Interviewer: The target is a DUF4333 domain-containing protein from an unclassified Mycolicibacterium.

Target sequence: MAGCTVSVGGRVGAPAEIAPDVPHVPRAGLEKSIKEDLSAKAGVELKSVTCDGLLKGTVGATQRCVATGADGVSYGITVRTKSVTGTHVKFDITVDDEPIK

Starting minibinder: SDAQIEIWLSENFLRRLLRNFSNREIVEIFRRLFRSFSKKTAQRILRKLMKLLSRVTDPRLRRLIFRIIRAVINYLLQMDDDDDSEVYINFQQQ

Here is the predicted structure of the unmutated complex.
């Protein structure tokens, strides 16, 4: 039986403090999936997608990422877990409307 | 038509909009326009806007174009709302 890792409060002893014991999408897989999906749906070529971390397999969980287009311009995006069914996570992608600071 | 789209995406037209409307108002105008476009047409508009952004140096115009681009992307993503992205889940039990 695997133990659980608590990511709140204590930050010692766990190099992956944001790797919870719940199902999740690892950062690299998330970045690849966003890049492929956003490119296909938007009809544009992306050079890269870089996320701040993993996406938890909890409905409503979010992750921040940056997509960079072929022209070198970067776009902030927010990914939100929409549903989790067995081994599949469905997520929504939204390009952030830059709020006025 | 393509000719109308080229006019809407010209620097001159966008500057005229900026003289009369806020960025938010202009983006809303474009959002309403997108509702009449096919997915393919919206994607073409997006590519043209991204090319325009790469050539424009005026910060006010760049900010507007950037916000329109975001609106078009969000619109395109919403068109496929029922065809969501799926990712393979890493079933790591720690």
């Amino acid at each position: 039986m695997a133990g659980c890792t608590v990511s709140v409060g204590g930050r010692v002893g766990a190099p992956a403090e944001i790797a919870p014991d719940v199902p999740h999408v690892p950062r690299a897989g998330l970045e690849k999936s966003i890049k492929e999906d956003l490119s296909a749906k938007a009809g544009v070529e992306l050079k890269s997608v870089t996320c701040d971390g993993l996406l938890k397999g909890t409905v409503g969980a979010t992750q921040r990422c940056v997509a960079t287009g072929a022209d070198g311009v970067s776009y902030g995006i927010t990914v939100r877990t929409k549903s989790v069914t067995g081994t599949h996570v469905k997520f929504d992608i939204t390009v952030d409307d830059e709020p006025i600071k | 038509s393509d000719a109308q789209i080229e006019i809407w995406l010209s620097e001159n037209f966008l500057r005229r909009l900026l003289r009369n409307f806020s960025n938010r108002e202009i983006v809303e105008i474009f959002r309403r326009l997108f509702r009449s476009f096919s997915k393919k047409t919206a994607q073409r508009i997006l590519r043209k806007l991204m090319k325009l952004l790469s050539r424009v140096t005026d910060p006010r115009l760049r900010r507007l174009i950037f916000r329109i681009i975001r609106a078009v992307i969000n619109y395109l993503l919403q068109m496929d709302d029922d065809d969501d992205s799926e990712v393979y889940i890493n079933f790591q039990q720690q």

Designer: All structures and binding changes here are computed predictions, not laboratory measurements.

Interviewer: The first trial swaps S85N and N90S in the binder's loops, where S85 makes a backbone hydrogen bond with target F91, and N90 with target H24. Should I prioritize this pair?

Designer: No particular reason; predicted binding is about unchanged. Both bonds go, suggesting neither is essential. The starting design remains the parent, the best so far, until something beats it.

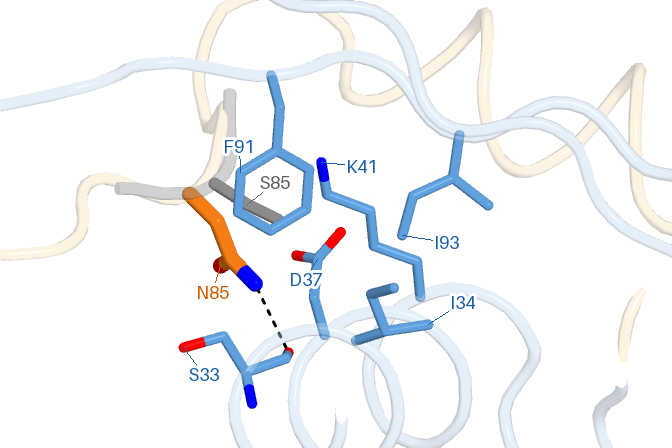
S85N near target D37 and F91, with the old side chain gray, the new one orange and target residues blue. Here and below, any dashes link polar atoms that lie close in one sampled model; the discussion ignores those that don't recur across predictions.

Interviewer: Binder M50, in helix 4, rests against target V44 and Y75. Does M50I give better affinity than the parent has?

Designer: No, poorer predicted affinity. Isoleucine only grazes target V44, D71 and Y75, and the binder shifts. Its shorter, branched side chain may lack methionine's reach.

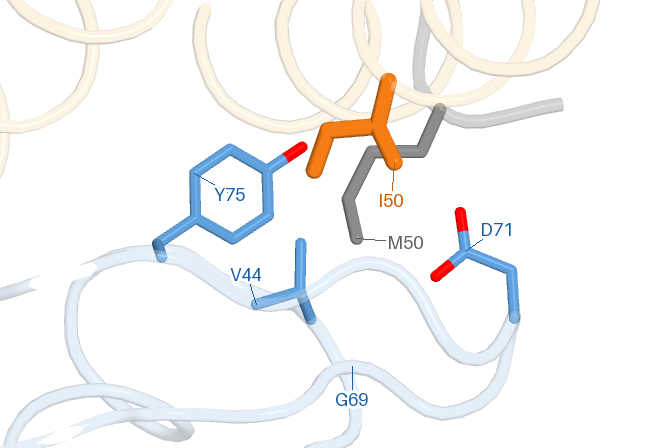
M50I beside target V44, D71 and Y75.

Interviewer: Binder D80, in helix 5, touches target K41. Would binding suffer with D80F?

Designer: No, it is expected to hold steady. Phenylalanine lies against the same lysine, so the negative charge seems dispensable.

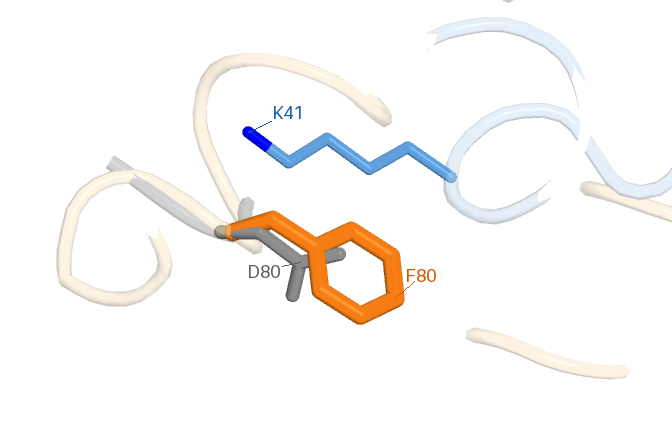
D80F beside target K41.

Interviewer: In the same helix, L77 nestles against target L38, K41 and I93. Where does L77N stand relative to the parent?

Designer: Behind it in predicted binding. Asparagine hydrogen-bonds to the backbone of target I93 but leaves L38 and K41. That polar bond probably cannot replace leucine's hydrophobic packing.

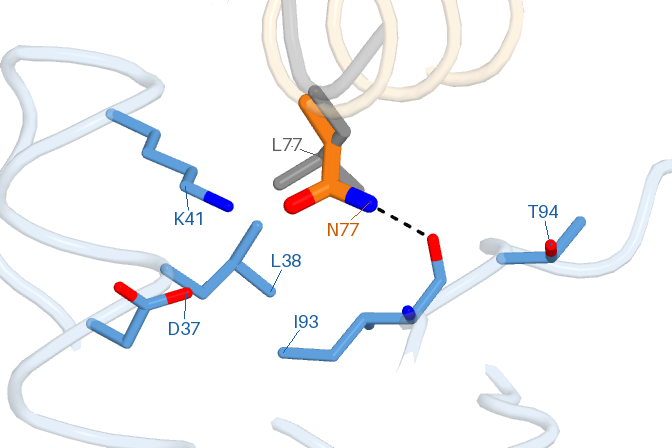
L77N among target L38, K41 and I93.

Interviewer: Binder M50 meets target V44 and Y75, while E86, in the binder's strand, forms a salt bridge with target K90. Should I prioritize M50W with E86W?

Designer: No, predicted binding falls sharply. W50 adds contact with target L46 and G69 and a hydrogen bond to Y75; W86 touches target H88 and K90 without the salt bridge. Excess bulk or lost charge could be responsible, but the trial doesn't separate the swaps.

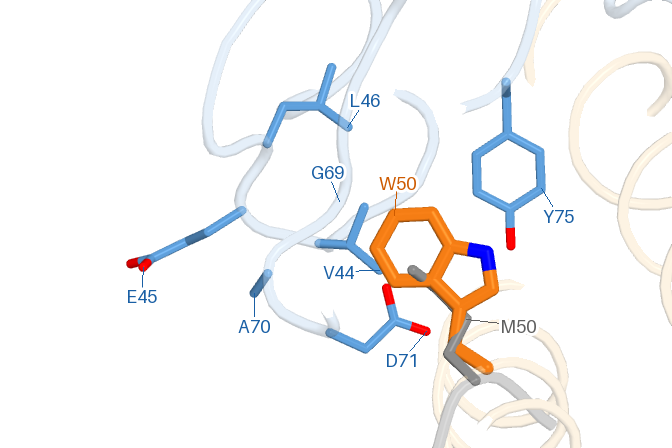
M50W among target V44, L46, G69 and Y75.

Interviewer: The binder's own F91, in its tail loop, leans on target P23 and T87. Does F91Q improve affinity?

Designer: No, modelled affinity is about equal. Glutamine settles against target H24 instead, so the aromatic ring appears unnecessary.

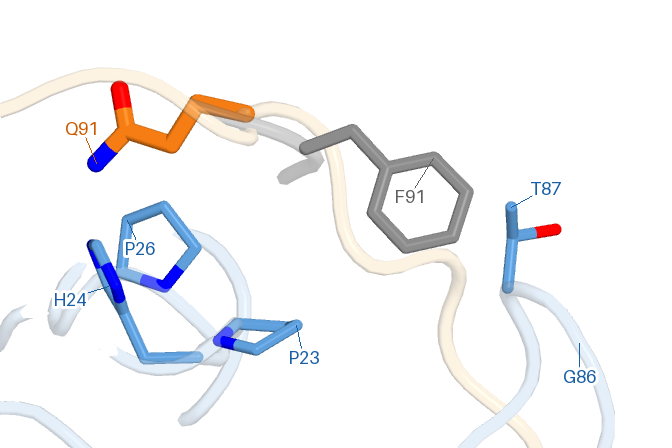
Binder F91Q near target P23, H24 and T87.

Interviewer: Would binding suffer if F91V replaced that ring beside target P23 and T87?

Designer: No, it is predicted to hold. The pose moves, and valine merely brushes target P20, V22 and H24, again suggesting a tolerant position.

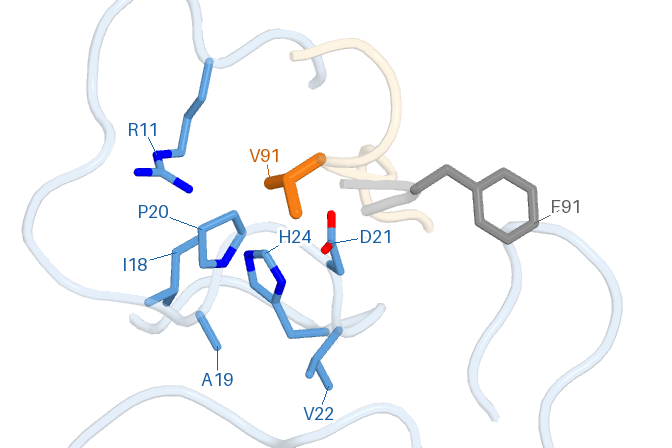
Binder F91V near target P20, V22 and H24, with the old binder laid onto the new pose.

Interviewer: Binder K39, in helix 4, grazes target K41, and binder I73, in helix 5, sits against target V95. Where does K39Y with I73N stand?

Designer: Far behind the parent in the prediction. No reliable bound arrangement emerges, so there are no contacts to interpret. Putting polar asparagine against a hydrophobic surface is a plausible cause, but the tyrosine could also matter.

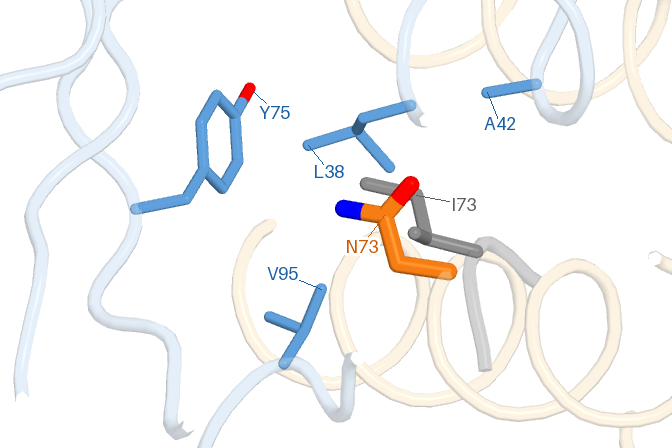
I73N near target L38, Y75 and V95, with the variant laid onto the parent's pose.

Interviewer: V87, in the binder's strand, touches target V25, S33 and F91 and pairs backbones with target V89. Is V87Q worth prioritizing?

Designer: Not especially; computed binding is much the same. Glutamine keeps only the contact with target F91, so the rest of the interface presumably compensates.

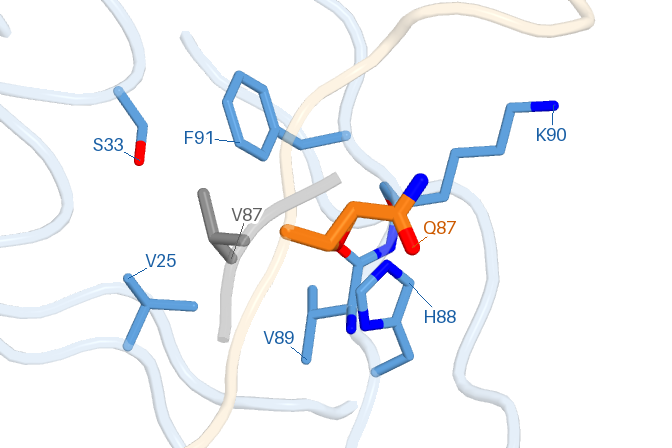
V87Q near target V25, S33, V89 and F91.

Interviewer: Binder K39 skims target K41, while Q43, a helical turn along, bonds to that lysine's backbone and touches target A42 and G43. Does K39W with Q43S give better affinity?

Designer: No, predicted affinity is poorer. W39 takes over the bond to target K41 and the G43 contact, and S43 bonds to the backbone of target A42. Serine may cover this helix end less well, though either swap could be at fault.

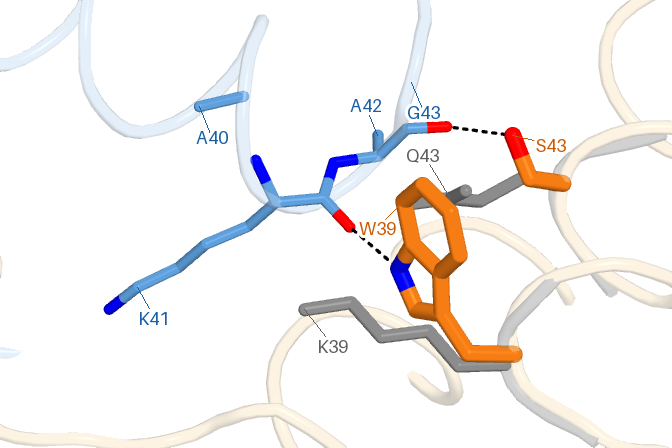
Q43S and K39W beside target K41, A42 and G43.

Interviewer: Binder S85 and V87 pair with the backbones of target F91 and V89, respectively. Would S85N with V87P hurt binding?

Designer: No, it holds steady in the prediction. Both pairings vanish, and proline has no backbone NH to donate. The binder shifts, taking its M50 off target Y75, while its R67 gains a salt bridge with target E98, perhaps offsetting the losses.

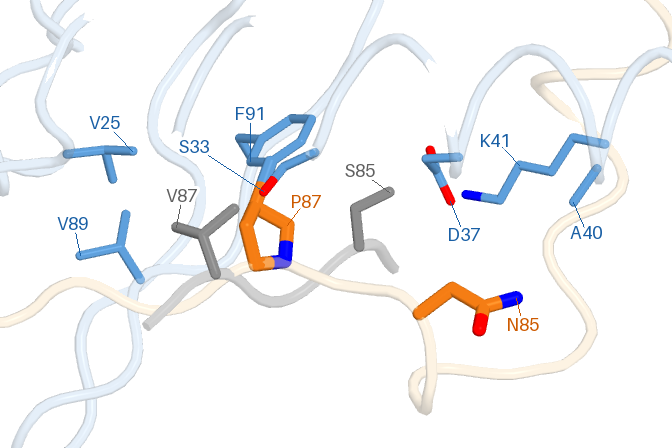
V87P and S85N near target D37, V89 and F91.

Interviewer: In helix 4, binder Q43 and R47 hydrogen-bond to the backbones of target K41 and G43. Where does Q43L with R47Y stand?

Designer: Far behind in modelled binding. L43 touches target A42, Y47 finds no lasting partner, and both bonds disappear. The pose shifts, pulling binder M50 and I69 off target Y75. Those polar side chains may hold the helix in register, though their separate roles are unresolved.

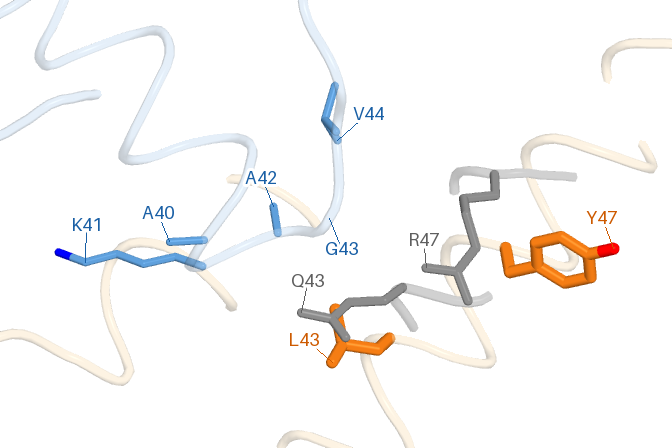
Q43L and R47Y near target K41, A42 and G43.

Interviewer: Binder Q4, in helix 1, has no stable target contact, and L53, in helix 4, touches target V73. Should I prioritize Q4I with L53Y?

Designer: Yes, predicted binding rises, and both swaps enter the parent. I4 still has no steady partner, and Y53 stays on target V73. Elsewhere, binder I73 reaches target Y75, and binder S85 bonds to target K41. Tyrosine might seat the helices better, but an indirect effect of I4 is also possible.

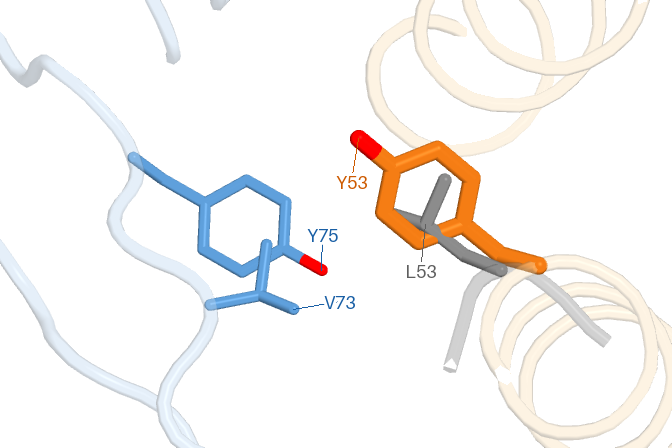
L53Y beside target V73 and Y75.

Interviewer: In this parent, M50 rests only on target V44. Does M50I improve affinity here?

Designer: No, predicted affinity is about equal. Isoleucine again just skims target V44, D71 and Y75, and binder F66 leaves target P99. The swap was costly earlier, so this parent may depend less on methionine's reach.

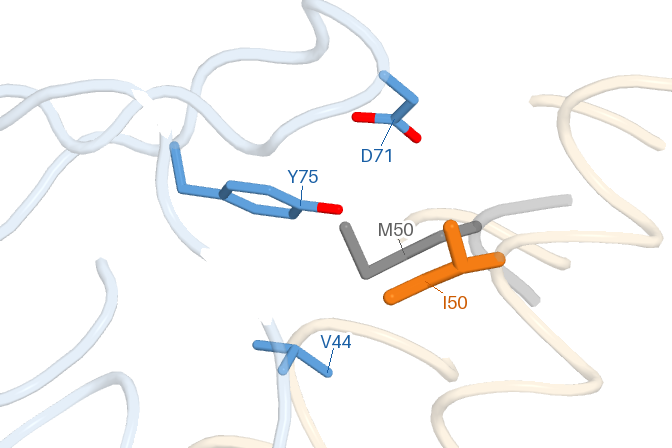
M50I near target V44, D71 and Y75.

Interviewer: Binder R70, in helix 5, lies along target V95, D97 and E98, bonding to the backbone from D96 to E98. Would binding suffer with R70A?

Designer: No, it is actually predicted to improve, so R70A joins the parent. Alanine touches only target D97, and binder I73 leaves target Y75. However, binder F66 gains target D97 and E98, and binder R67 also meets D97. A small side chain probably lets this target loop settle against the helix.

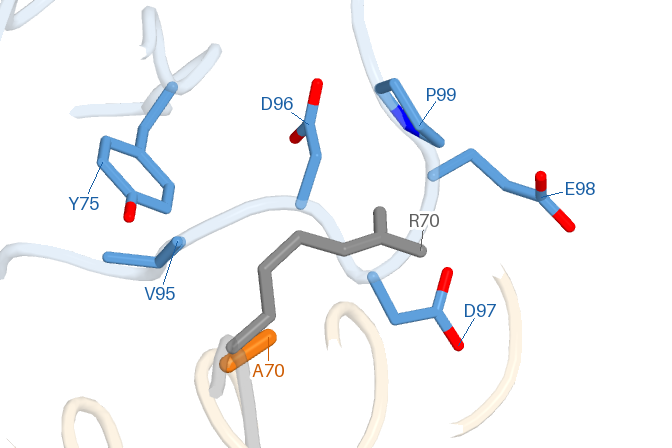
R70A beside target V95, D96, D97 and E98.

Interviewer: Binder L77 contacts target L38, K41 and I93, while Y88, in the binder's strand, brushes target T87, H88 and V89. Where does L77R with Y88F stand?

Designer: Far behind the parent, by prediction. Arginine keeps leucine's neighbours, F88 remains peripheral, and binder I89 trades target V25 for P23. A positive charge between hydrophobic residues and a lysine is probably costly. That fits L77N, although Y88F cannot be excluded.

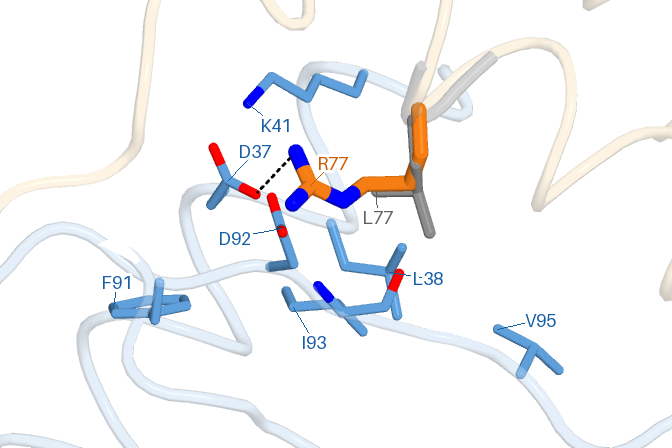
L77R among target L38, K41 and I93.

Interviewer: Binder K39 now rests on target K41, and binder I73 on target V95. Should I prioritize K39R with I73F?

Designer: No particular reason; expected binding hardly changes, and the parent stays. R39 bonds to the backbone of target K41, and F73 spreads across target L38, A42, V44, Y75 and V95. Binder D80 and F91 lose contact with target K41 and T87, respectively, which may cancel the gains.

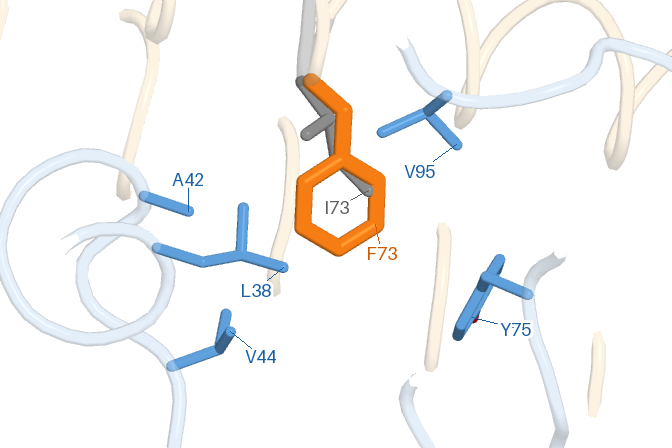
I73F among target L38, A42, V44, Y75 and V95.

Interviewer: Binder A70 touches target D97. Does A70S give better affinity?

Designer: No, computed affinity is about equal, so alanine stays. Serine keeps that contact and bonds to the backbones of target V95 and D96 as the pose shifts. Small size seems to matter more here than hydrogen bonding.

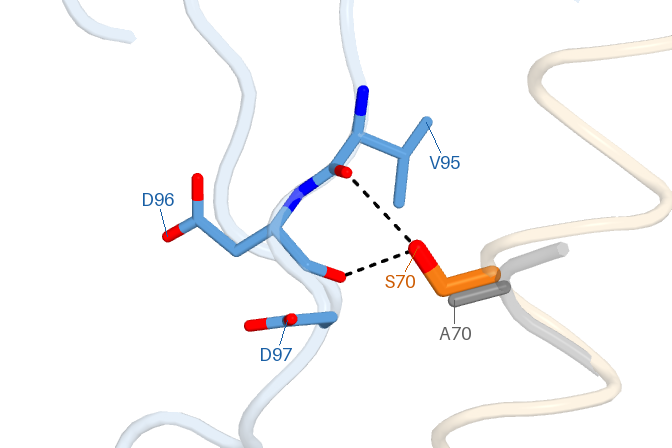
A70S beside target V95, D96 and D97.

Interviewer: Which design is best overall?

Designer: The one carrying Q4I, L53Y and R70A, predicted to bind far better than the start, with a confidently modelled interface.

Final sequence: SDAIIEIWLSENFLRRLLRNFSNREIVEIFRRLFRSFSKKTAQRILRKLMKLYSRVTDPRLRRLIFRIIAAVINYLLQMDDDDDSEVYINFQQQ

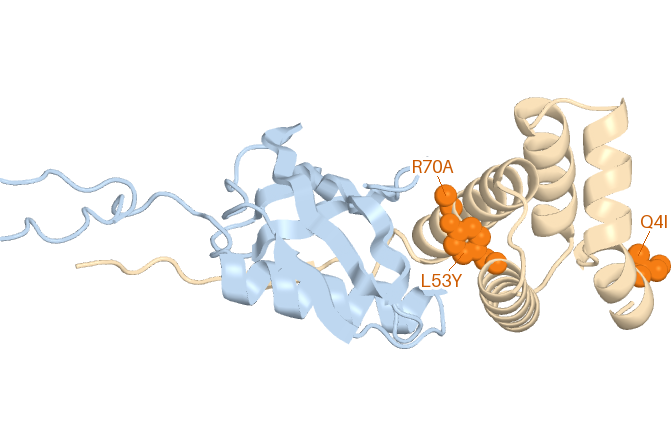
The final complex, with the target pale blue, the binder pale orange and the Q4I, L53Y and R70A side chains as orange spheres.

Interviewer: What does this target want from a binder?

Designer: The predictions favor hydrophobic side chains on helices 4 and 5: leucine at 77 against target L38 and I93, isoleucine or possibly phenylalanine at 73 against target V95, and methionine as the safest choice at 50 against target V44. They also favor keeping the hydrogen-bond donors Q43 and R47 for the target backbone around K41 and G43, and a small residue at 70 beside target D97. Tyrosine at 53 is supported only together with Q4I.

The binder's strand pairs with the target's, yet positions 85, 87, 90 and 91 in and around it tolerate swaps, as does 80. Avoid polar or charged residues at 77 and arginine at 70. Paired swaps also warn against asparagine at 73 and tryptophans at 50 and 86. Extra contacts alone do not ensure better predicted binding.